A phenylalanine stands out from a helix of our target, the cell division protein ZapA from Bacteroidota. Around it lies a site built from greasy helical surfaces, a few asparagines and the edge of a strand. Our binder is an 89-residue helical miniprotein. Every structure and outcome here is computed rather than measured, so the predicted effects on binding may be mistaken.

Target sequence: MENEEKQNITVKVAGNVFPLEIIGSQEEFYRTAENIFKQKIEYYEKKYTESPRNAIIAMAGYDITVCFLRYINSIDNSNVIRELEELL

Starting binder: GIKDEIRSLKSQRRRVNNFTVAPLMIEYNAHLAELSILRAKNEGGDEEIDAAIAETKAAAREVLQELQKGLDEADDYQARIDALEAELQ

Modelled complex:
Amino acid sequence: MENEEKQNITVKVAGNVFPLEIIGSQEEFYRTAENIFKQKIEYYEKKYTESPRNAIIAMAGYDITVCFLRYINSIDNSNVIRELEELL
Amino acid sequence: GIKDEIRSLKSQRRRVNNFTVAPLMIEYNAHLAELSILRAKNEGGDEEIDAAIAETKAAAREVLQELQKGLDEADDYQARIDALEAELQ
């Protein structure tokens, strides 16, 4: 059951609601991304209680970007293209 | 020596990852995000939205071709590193 069954979901990103149509098998991926970003925003809100919201969101986004760079420099590339192409 | 060559190859692999692979993966994901948004809007098979979807998919496929080249280059550096590290034992 690896077909491209599509699903409509709604994600909440930094207090903004976005409707998306995604491959149904990817719903948990999007929910995890929603949660990780929410956790990062909450982390920086607690650390920098006087900072404006846009600075908090920027800190959270930068943090995750650094995580992404560290990750791609440490992984095995053997299935990357095949898996990415399946998401079209 | 061998250790200096390994260090140089690791630096080149890191540069490919940071300046080629990372930007291409980011670009690819931006096309996926655009597709998700366009598809959510396409309730009745709007012809203009269908055209935008097709165009975005084509752009994403071009990015995959370039990403494949970047990943192959990074893998070549890693294979050369592995061979030299095996010589050091």

That phenylalanine is Phe68. The binder's first helix meets it, along with the target's Asn73 and the strand residues Leu20 and Glu21. The second helix runs along the target from Asn77 to Leu88. The starting binder is our first running best.

## Design 1

Asn17Asp + Arg39Tyr + Leu64Ala sends computed binding far down. Originally, binder Asn17 hydrogen-bonds to target Asn73, Arg39 bonds to the backbone of target Leu88, and Leu64 rests against target Ile81, Leu84 and Glu85. The variant cannot be placed reliably, so we cannot tell which change matters most.

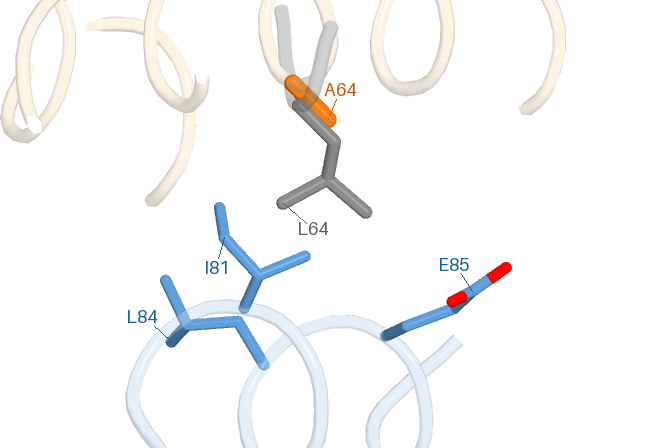
Leu64Ala, laid onto the earlier pose, beside target Ile81, Leu84 and Glu85, with the old side chain gray, the new one orange and the target's residues blue. Here and below, any dashes link polar atoms that lie close in one sampled model; the description keeps to bonds found in a majority of the models.

## Design 2

Asn17Leu ranks worse. Leucine still touches target Asn73, but its side chain cannot hydrogen-bond. Binder Arg13 and Asp75 also lose their bonds, to the target's Asn73 backbone and Asn77 respectively. This spot seems to want a polar partner.

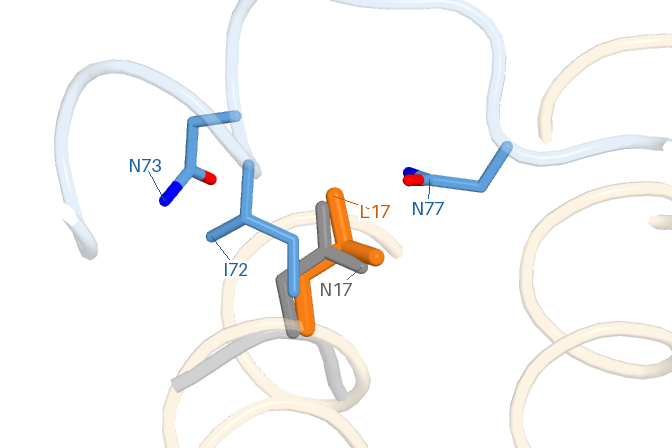
Asn17Leu with target Ile72, Asn73 and Asn77.

## Design 3

Asn17Asp + Met25Ile + Leu32Met is predicted to destabilize the complex greatly. Ile25 stays on target Phe68, and Met32 on target Leu87 and Leu88. Asp17, though, drops the hydrogen bond to target Asn73. Perhaps asparagine's donor group is needed, but the mutations are not separated here.

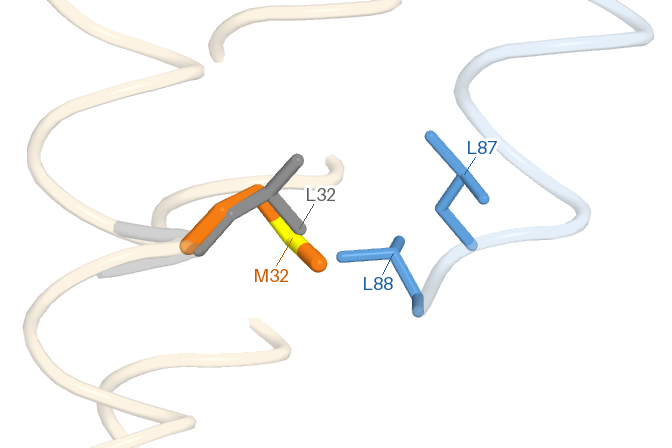
Leu32Met with target Leu87 and Leu88.

## Design 4

With Ser8Asp + Asn17Leu + Tyr28Phe, computed binding goes down. Binder position 8 lies off the interface, and Leu17 repeats its earlier losses. Phe28 keeps tyrosine's contacts with target Leu84 and Leu88 but lacks the hydroxyl that bonds to the Leu84 backbone. Since Asn17Leu already ranks worse alone, the hydroxyl's worth remains unclear.

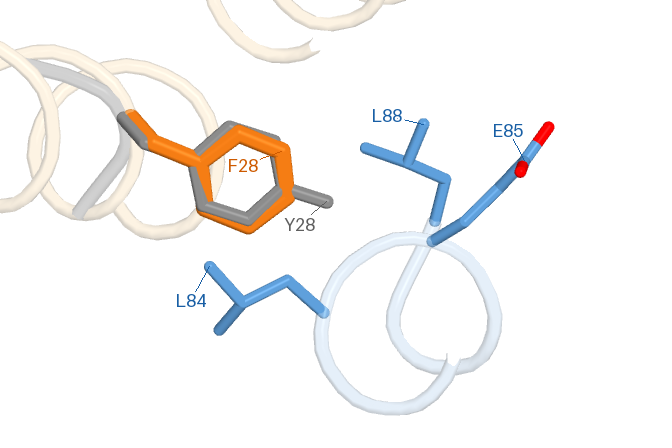
Tyr28Phe with target Leu84, Glu85 and Leu88.

## Design 5

Met25Phe + Leu35Val + Leu67Val is predicted to diminish binding. The new ring at 25 reaches beyond target Phe68 to Val80 and Leu84, and Val67 stays on target Ile81. Meanwhile, position 35 loses its faint contact with target Leu88, and binder Tyr28 slips off that residue too. Extra contacts do not guarantee a better fit.

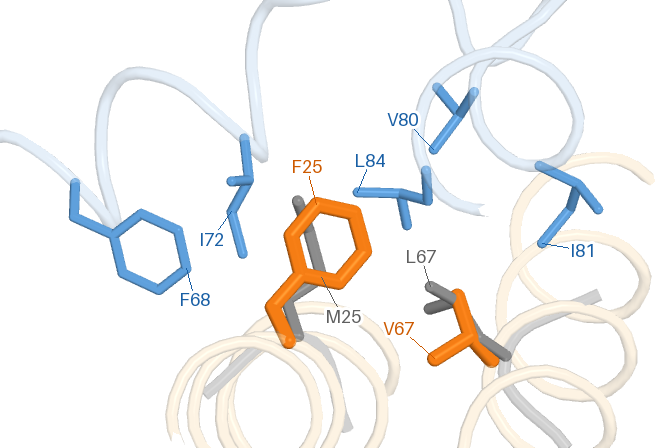
Met25Phe and Leu67Val with target Phe68, Val80, Ile81 and Leu84.

## Design 6

Ile26Leu is predicted to boost binding and becomes the running best. Both side chains lie against target Phe68, but now binder Met25 also reaches target Ile72. Leucine branches farther from the backbone and suits a helix better, which may let this patch settle more snugly.

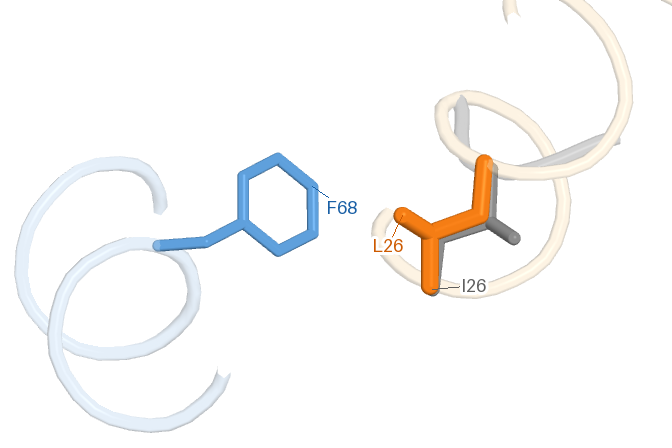
Ile26Leu with target Phe68.

## Design 7

Ala22Lys + Leu35Phe + Arg61Tyr ranks far worse. In the running best, Ala22 sits against target Phe68, while Leu35 grazes target Leu88 and Arg61 leans on it. No trustworthy arrangement emerges for the variant. A long, charged lysine could be hard to fit beside that ring.

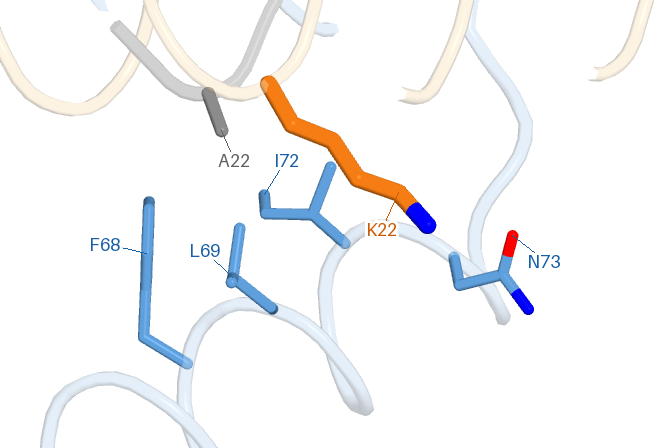
Ala22Lys with target Phe68, Leu69, Ile72 and Asn73.

## Design 8

Computed binding drops steeply with Leu26Ile + Arg61Gly + Leu64Arg. This undoes the gain at target Phe68, removes the side chain that meets target Leu88, and puts a charge where leucine covered target Ile81 and Leu84. Any of these could contribute, and the new geometry is too uncertain to read.

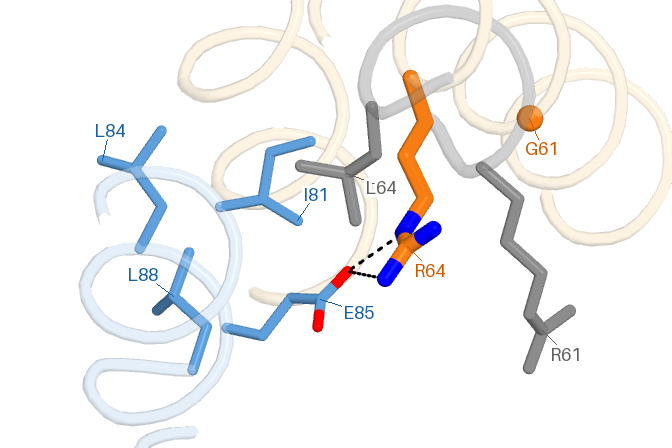
Leu64Arg and Arg61Gly with target Ile81, Leu84, Glu85 and Leu88.

## Design 9

Asn18Gly + Tyr28Trp + Leu71Lys is predicted to diminish binding severely. Gly18 gives up a hydrogen bond to target Asn73. Trp28 spreads over target Leu84, Leu87 and Leu88 but loses tyrosine's backbone bond. Lys71 keeps target Val80 while letting go of Asn77 and Ile81. The broader ring apparently cannot offset these losses.

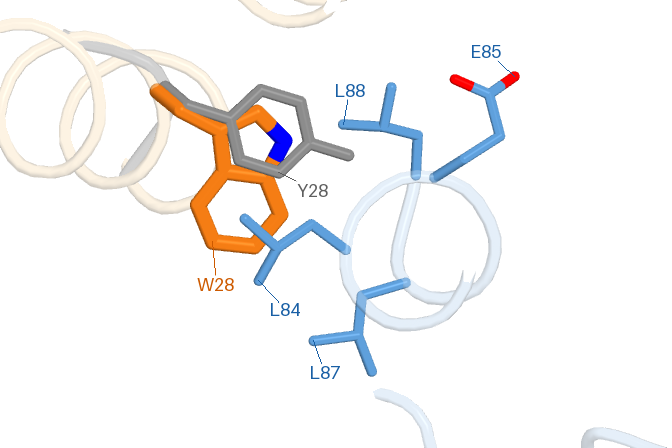
Tyr28Trp with target Leu84, Leu87 and Leu88.

## Design 10

For Arg14Lys + Val21Phe + Ser36Lys, the ranking is much worse. Position 14 still only brushes target Asn73. Phe21 gains target Asn77 and Val80, and Lys36 extends from target Leu20 to Ile22 and Tyr30, hydrogen-bonding to the latter. Yet binder Met25 leaves target Ile72, and binder Gln68 leaves Ile81. The added bulk may be shifting the binder out of place.

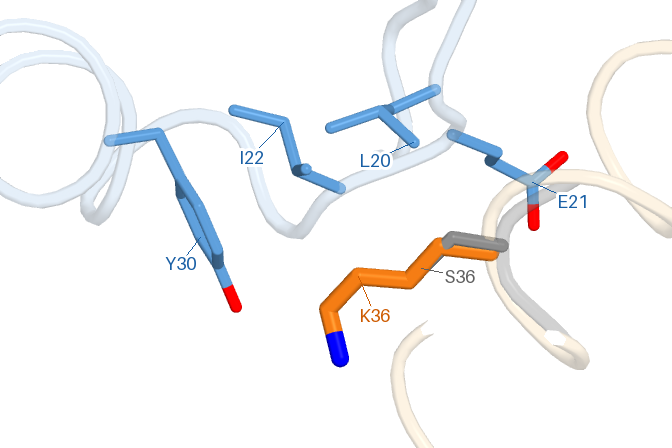
Ser36Lys with target Leu20, Glu21, Ile22 and Tyr30.

## Design 11

Arg14Asn + Tyr28Leu + Arg61Thr is predicted to destabilize the complex strongly. Arg14 had little contact to lose. Leucine cannot make Tyr28's bond to the target's Leu84 backbone, and threonine may be too short to reach target Leu88. Without a dependable model of this complex, those remain guesses.

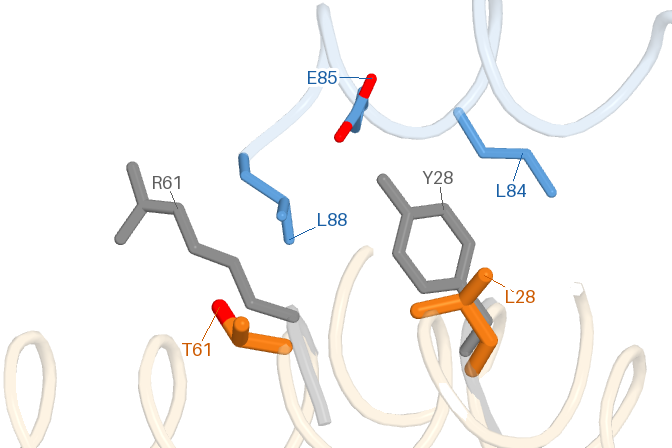
Tyr28Leu and Arg61Thr with target Leu84, Glu85 and Leu88.

## Design 12

Asp76Ser leaves computed binding essentially unchanged. Neither side chain at this second-helix position makes lasting contact with the target, and the running best stays as it is.

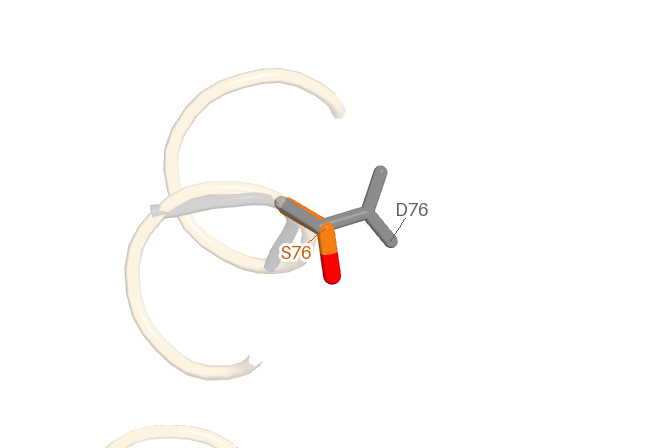
Asp76Ser, with no target residue near enough to draw.

## Design 13

Ser36Ala + Glu47Pro + Asp76Ser ranks better, and all three mutations carry forward. Ala36 loses serine's side-chain bond to the target's Glu21 backbone, but keeps the backbone-to-backbone bond and the contact with Leu20. Binder Arg39 now touches target Lys6. A small, helix-friendly methyl may suit the strand edge, though Pro47, away from the interface, could matter too. Ser76 made little difference alone.

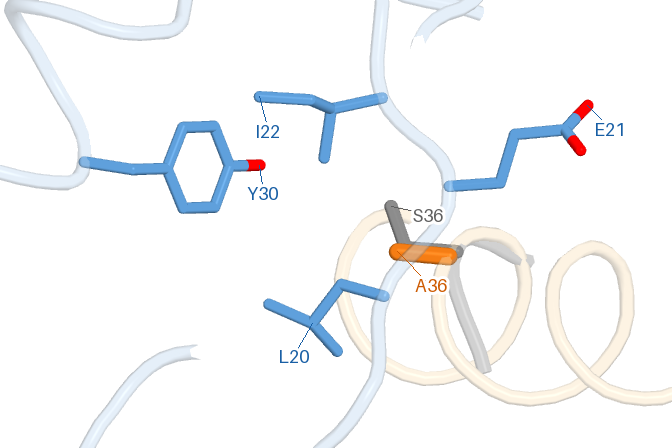
Ser36Ala with target Leu20, Glu21, Ile22 and Tyr30.

## Design 14

Arg14His + Ala22Pro + Leu64Gly drives computed binding sharply down. Arg14 was peripheral, but proline may kink the helix where Ala22 meets target Phe68, and glycine strips away the side chain covering target Leu84 and Glu85. How this variant would dock is unresolved.

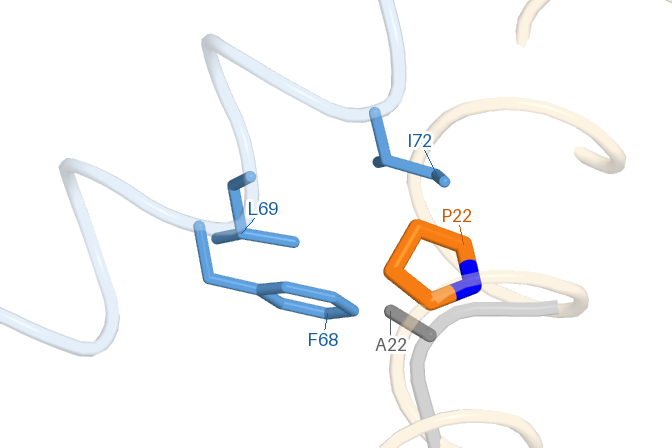
Ala22Pro with target Phe68, Leu69 and Ile72.

## Design 15

Leu26Trp ranks far worse. Tryptophan keeps target Phe68 and adds Thr65 and Leu69, so the contacts alone do not explain the fall. With leucine ahead of both isoleucine and tryptophan, shape seems to count for more here than size.

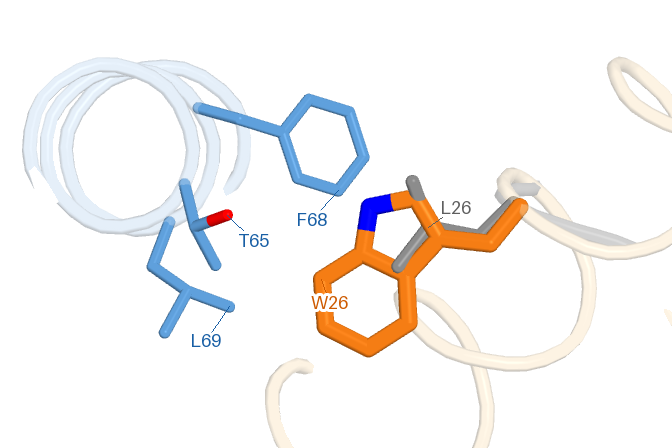
Leu26Trp with target Thr65, Phe68 and Leu69.

## Design 16

Asn29Gln + Leu32Ile + Glu62Ala is predicted to stabilize the complex, giving a new running best. Ile32 meets target Leu87 and Leu88 just as leucine did, and positions 29 and 62 make no steady contact before or after. The contacts offer no explanation, although glutamine and alanine both favor helices.

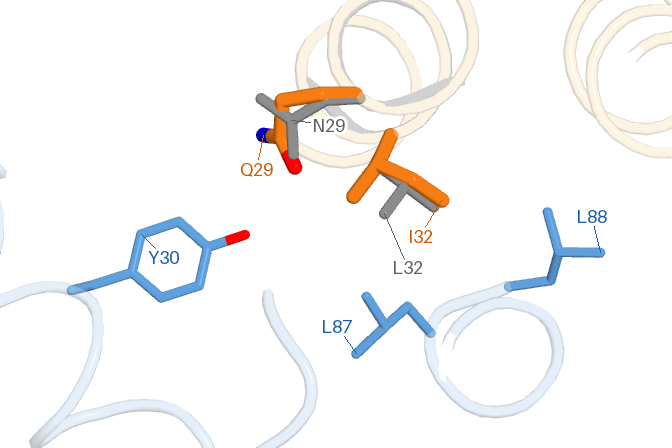
Leu32Ile and Asn29Gln with target Tyr30, Leu87 and Leu88.

## Design 17

With Ala22Gln, computed binding goes down a long way. Alanine's methyl sat against target Phe68, and with glutamine the binder finds no convincing position. This single mutation suggests little room for a long polar side chain, consistent with the lysine in design 7.

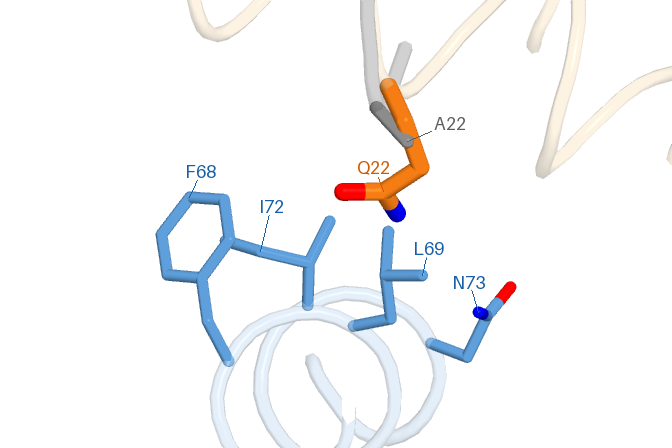
Ala22Gln with target Phe68, Leu69, Ile72 and Asn73.

## Design 18

Met25Gln + Ala40Ser + Leu71Ile is predicted to diminish binding considerably. Gln25 keeps target Phe68 but loses Ile72. Ser40 trades a nonpolar contact with target Pro19 for a bond to its backbone. Ile71 retains leucine's partners, while binder Asp75 loses its bond to target Asn77. Adding polarity to greasy contacts is one plausible cause.

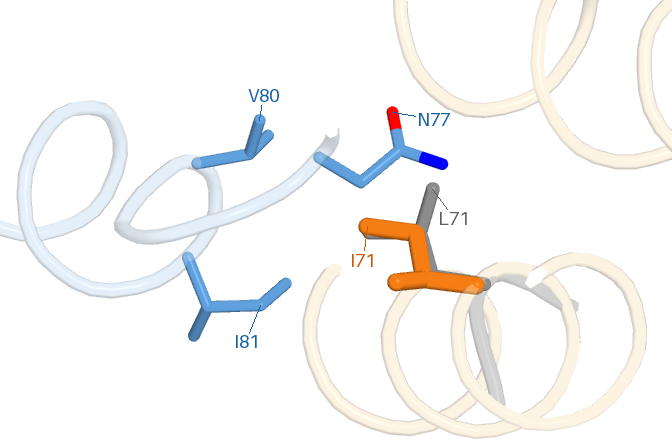
Leu71Ile with target Asn77, Val80 and Ile81.

## What the target wants

The overall best is design 16, which carries Ile26Leu + Asn29Gln + Leu32Ile + Ser36Ala + Glu47Pro + Glu62Ala + Asp76Ser. It ranks far better than the start, and its interface is modelled with confidence.

Final binder: GIKDEIRSLKSQRRRVNNFTVAPLMLEYQAHIAELAILRAKNEGGDPEIDAAIAETKAAARAVLQELQKGLDEADSYQARIDALEAELQ

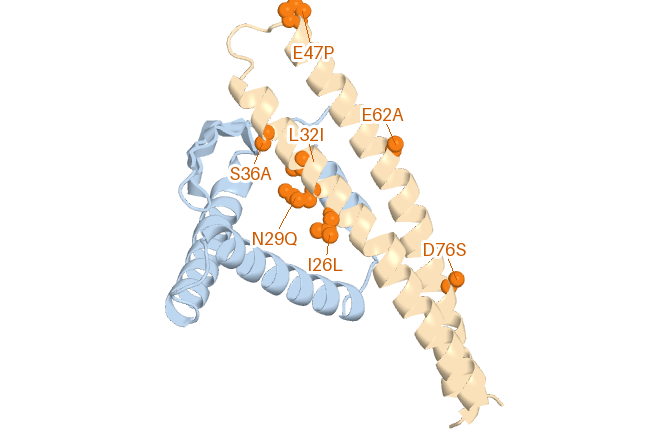
The final complex, with the target pale blue, the binder pale orange and the side chains that differ from the start as orange spheres.

The predictions favor a close, nonpolar fit around target Phe68, made by binder Ala22, Met25 and Leu26. For target Asn73, they favor hydrogen-bonding amides at binder positions 17 and 18. Along the target's strand, small alanines at 36 and 40 appear to suit Leu20.

The stretch from target Val80 to Leu88 is covered by binder Ile32, Leu64, Leu67 and Leu71, with help from the long side chains of Arg61 and Gln68. Binder Tyr28 and Arg39 add hydrogen bonds to the target's backbone, and Asp75 bonds to target Asn77. Most of these preferences are tentative, because the mutations came in groups.

The clearest predicted warnings are against leucine at binder position 17, glutamine at 22 and tryptophan at 26. More cautiously, avoid placing charge or glycine on the greasy contacts, and avoid enlarging a side chain merely to touch more of the target.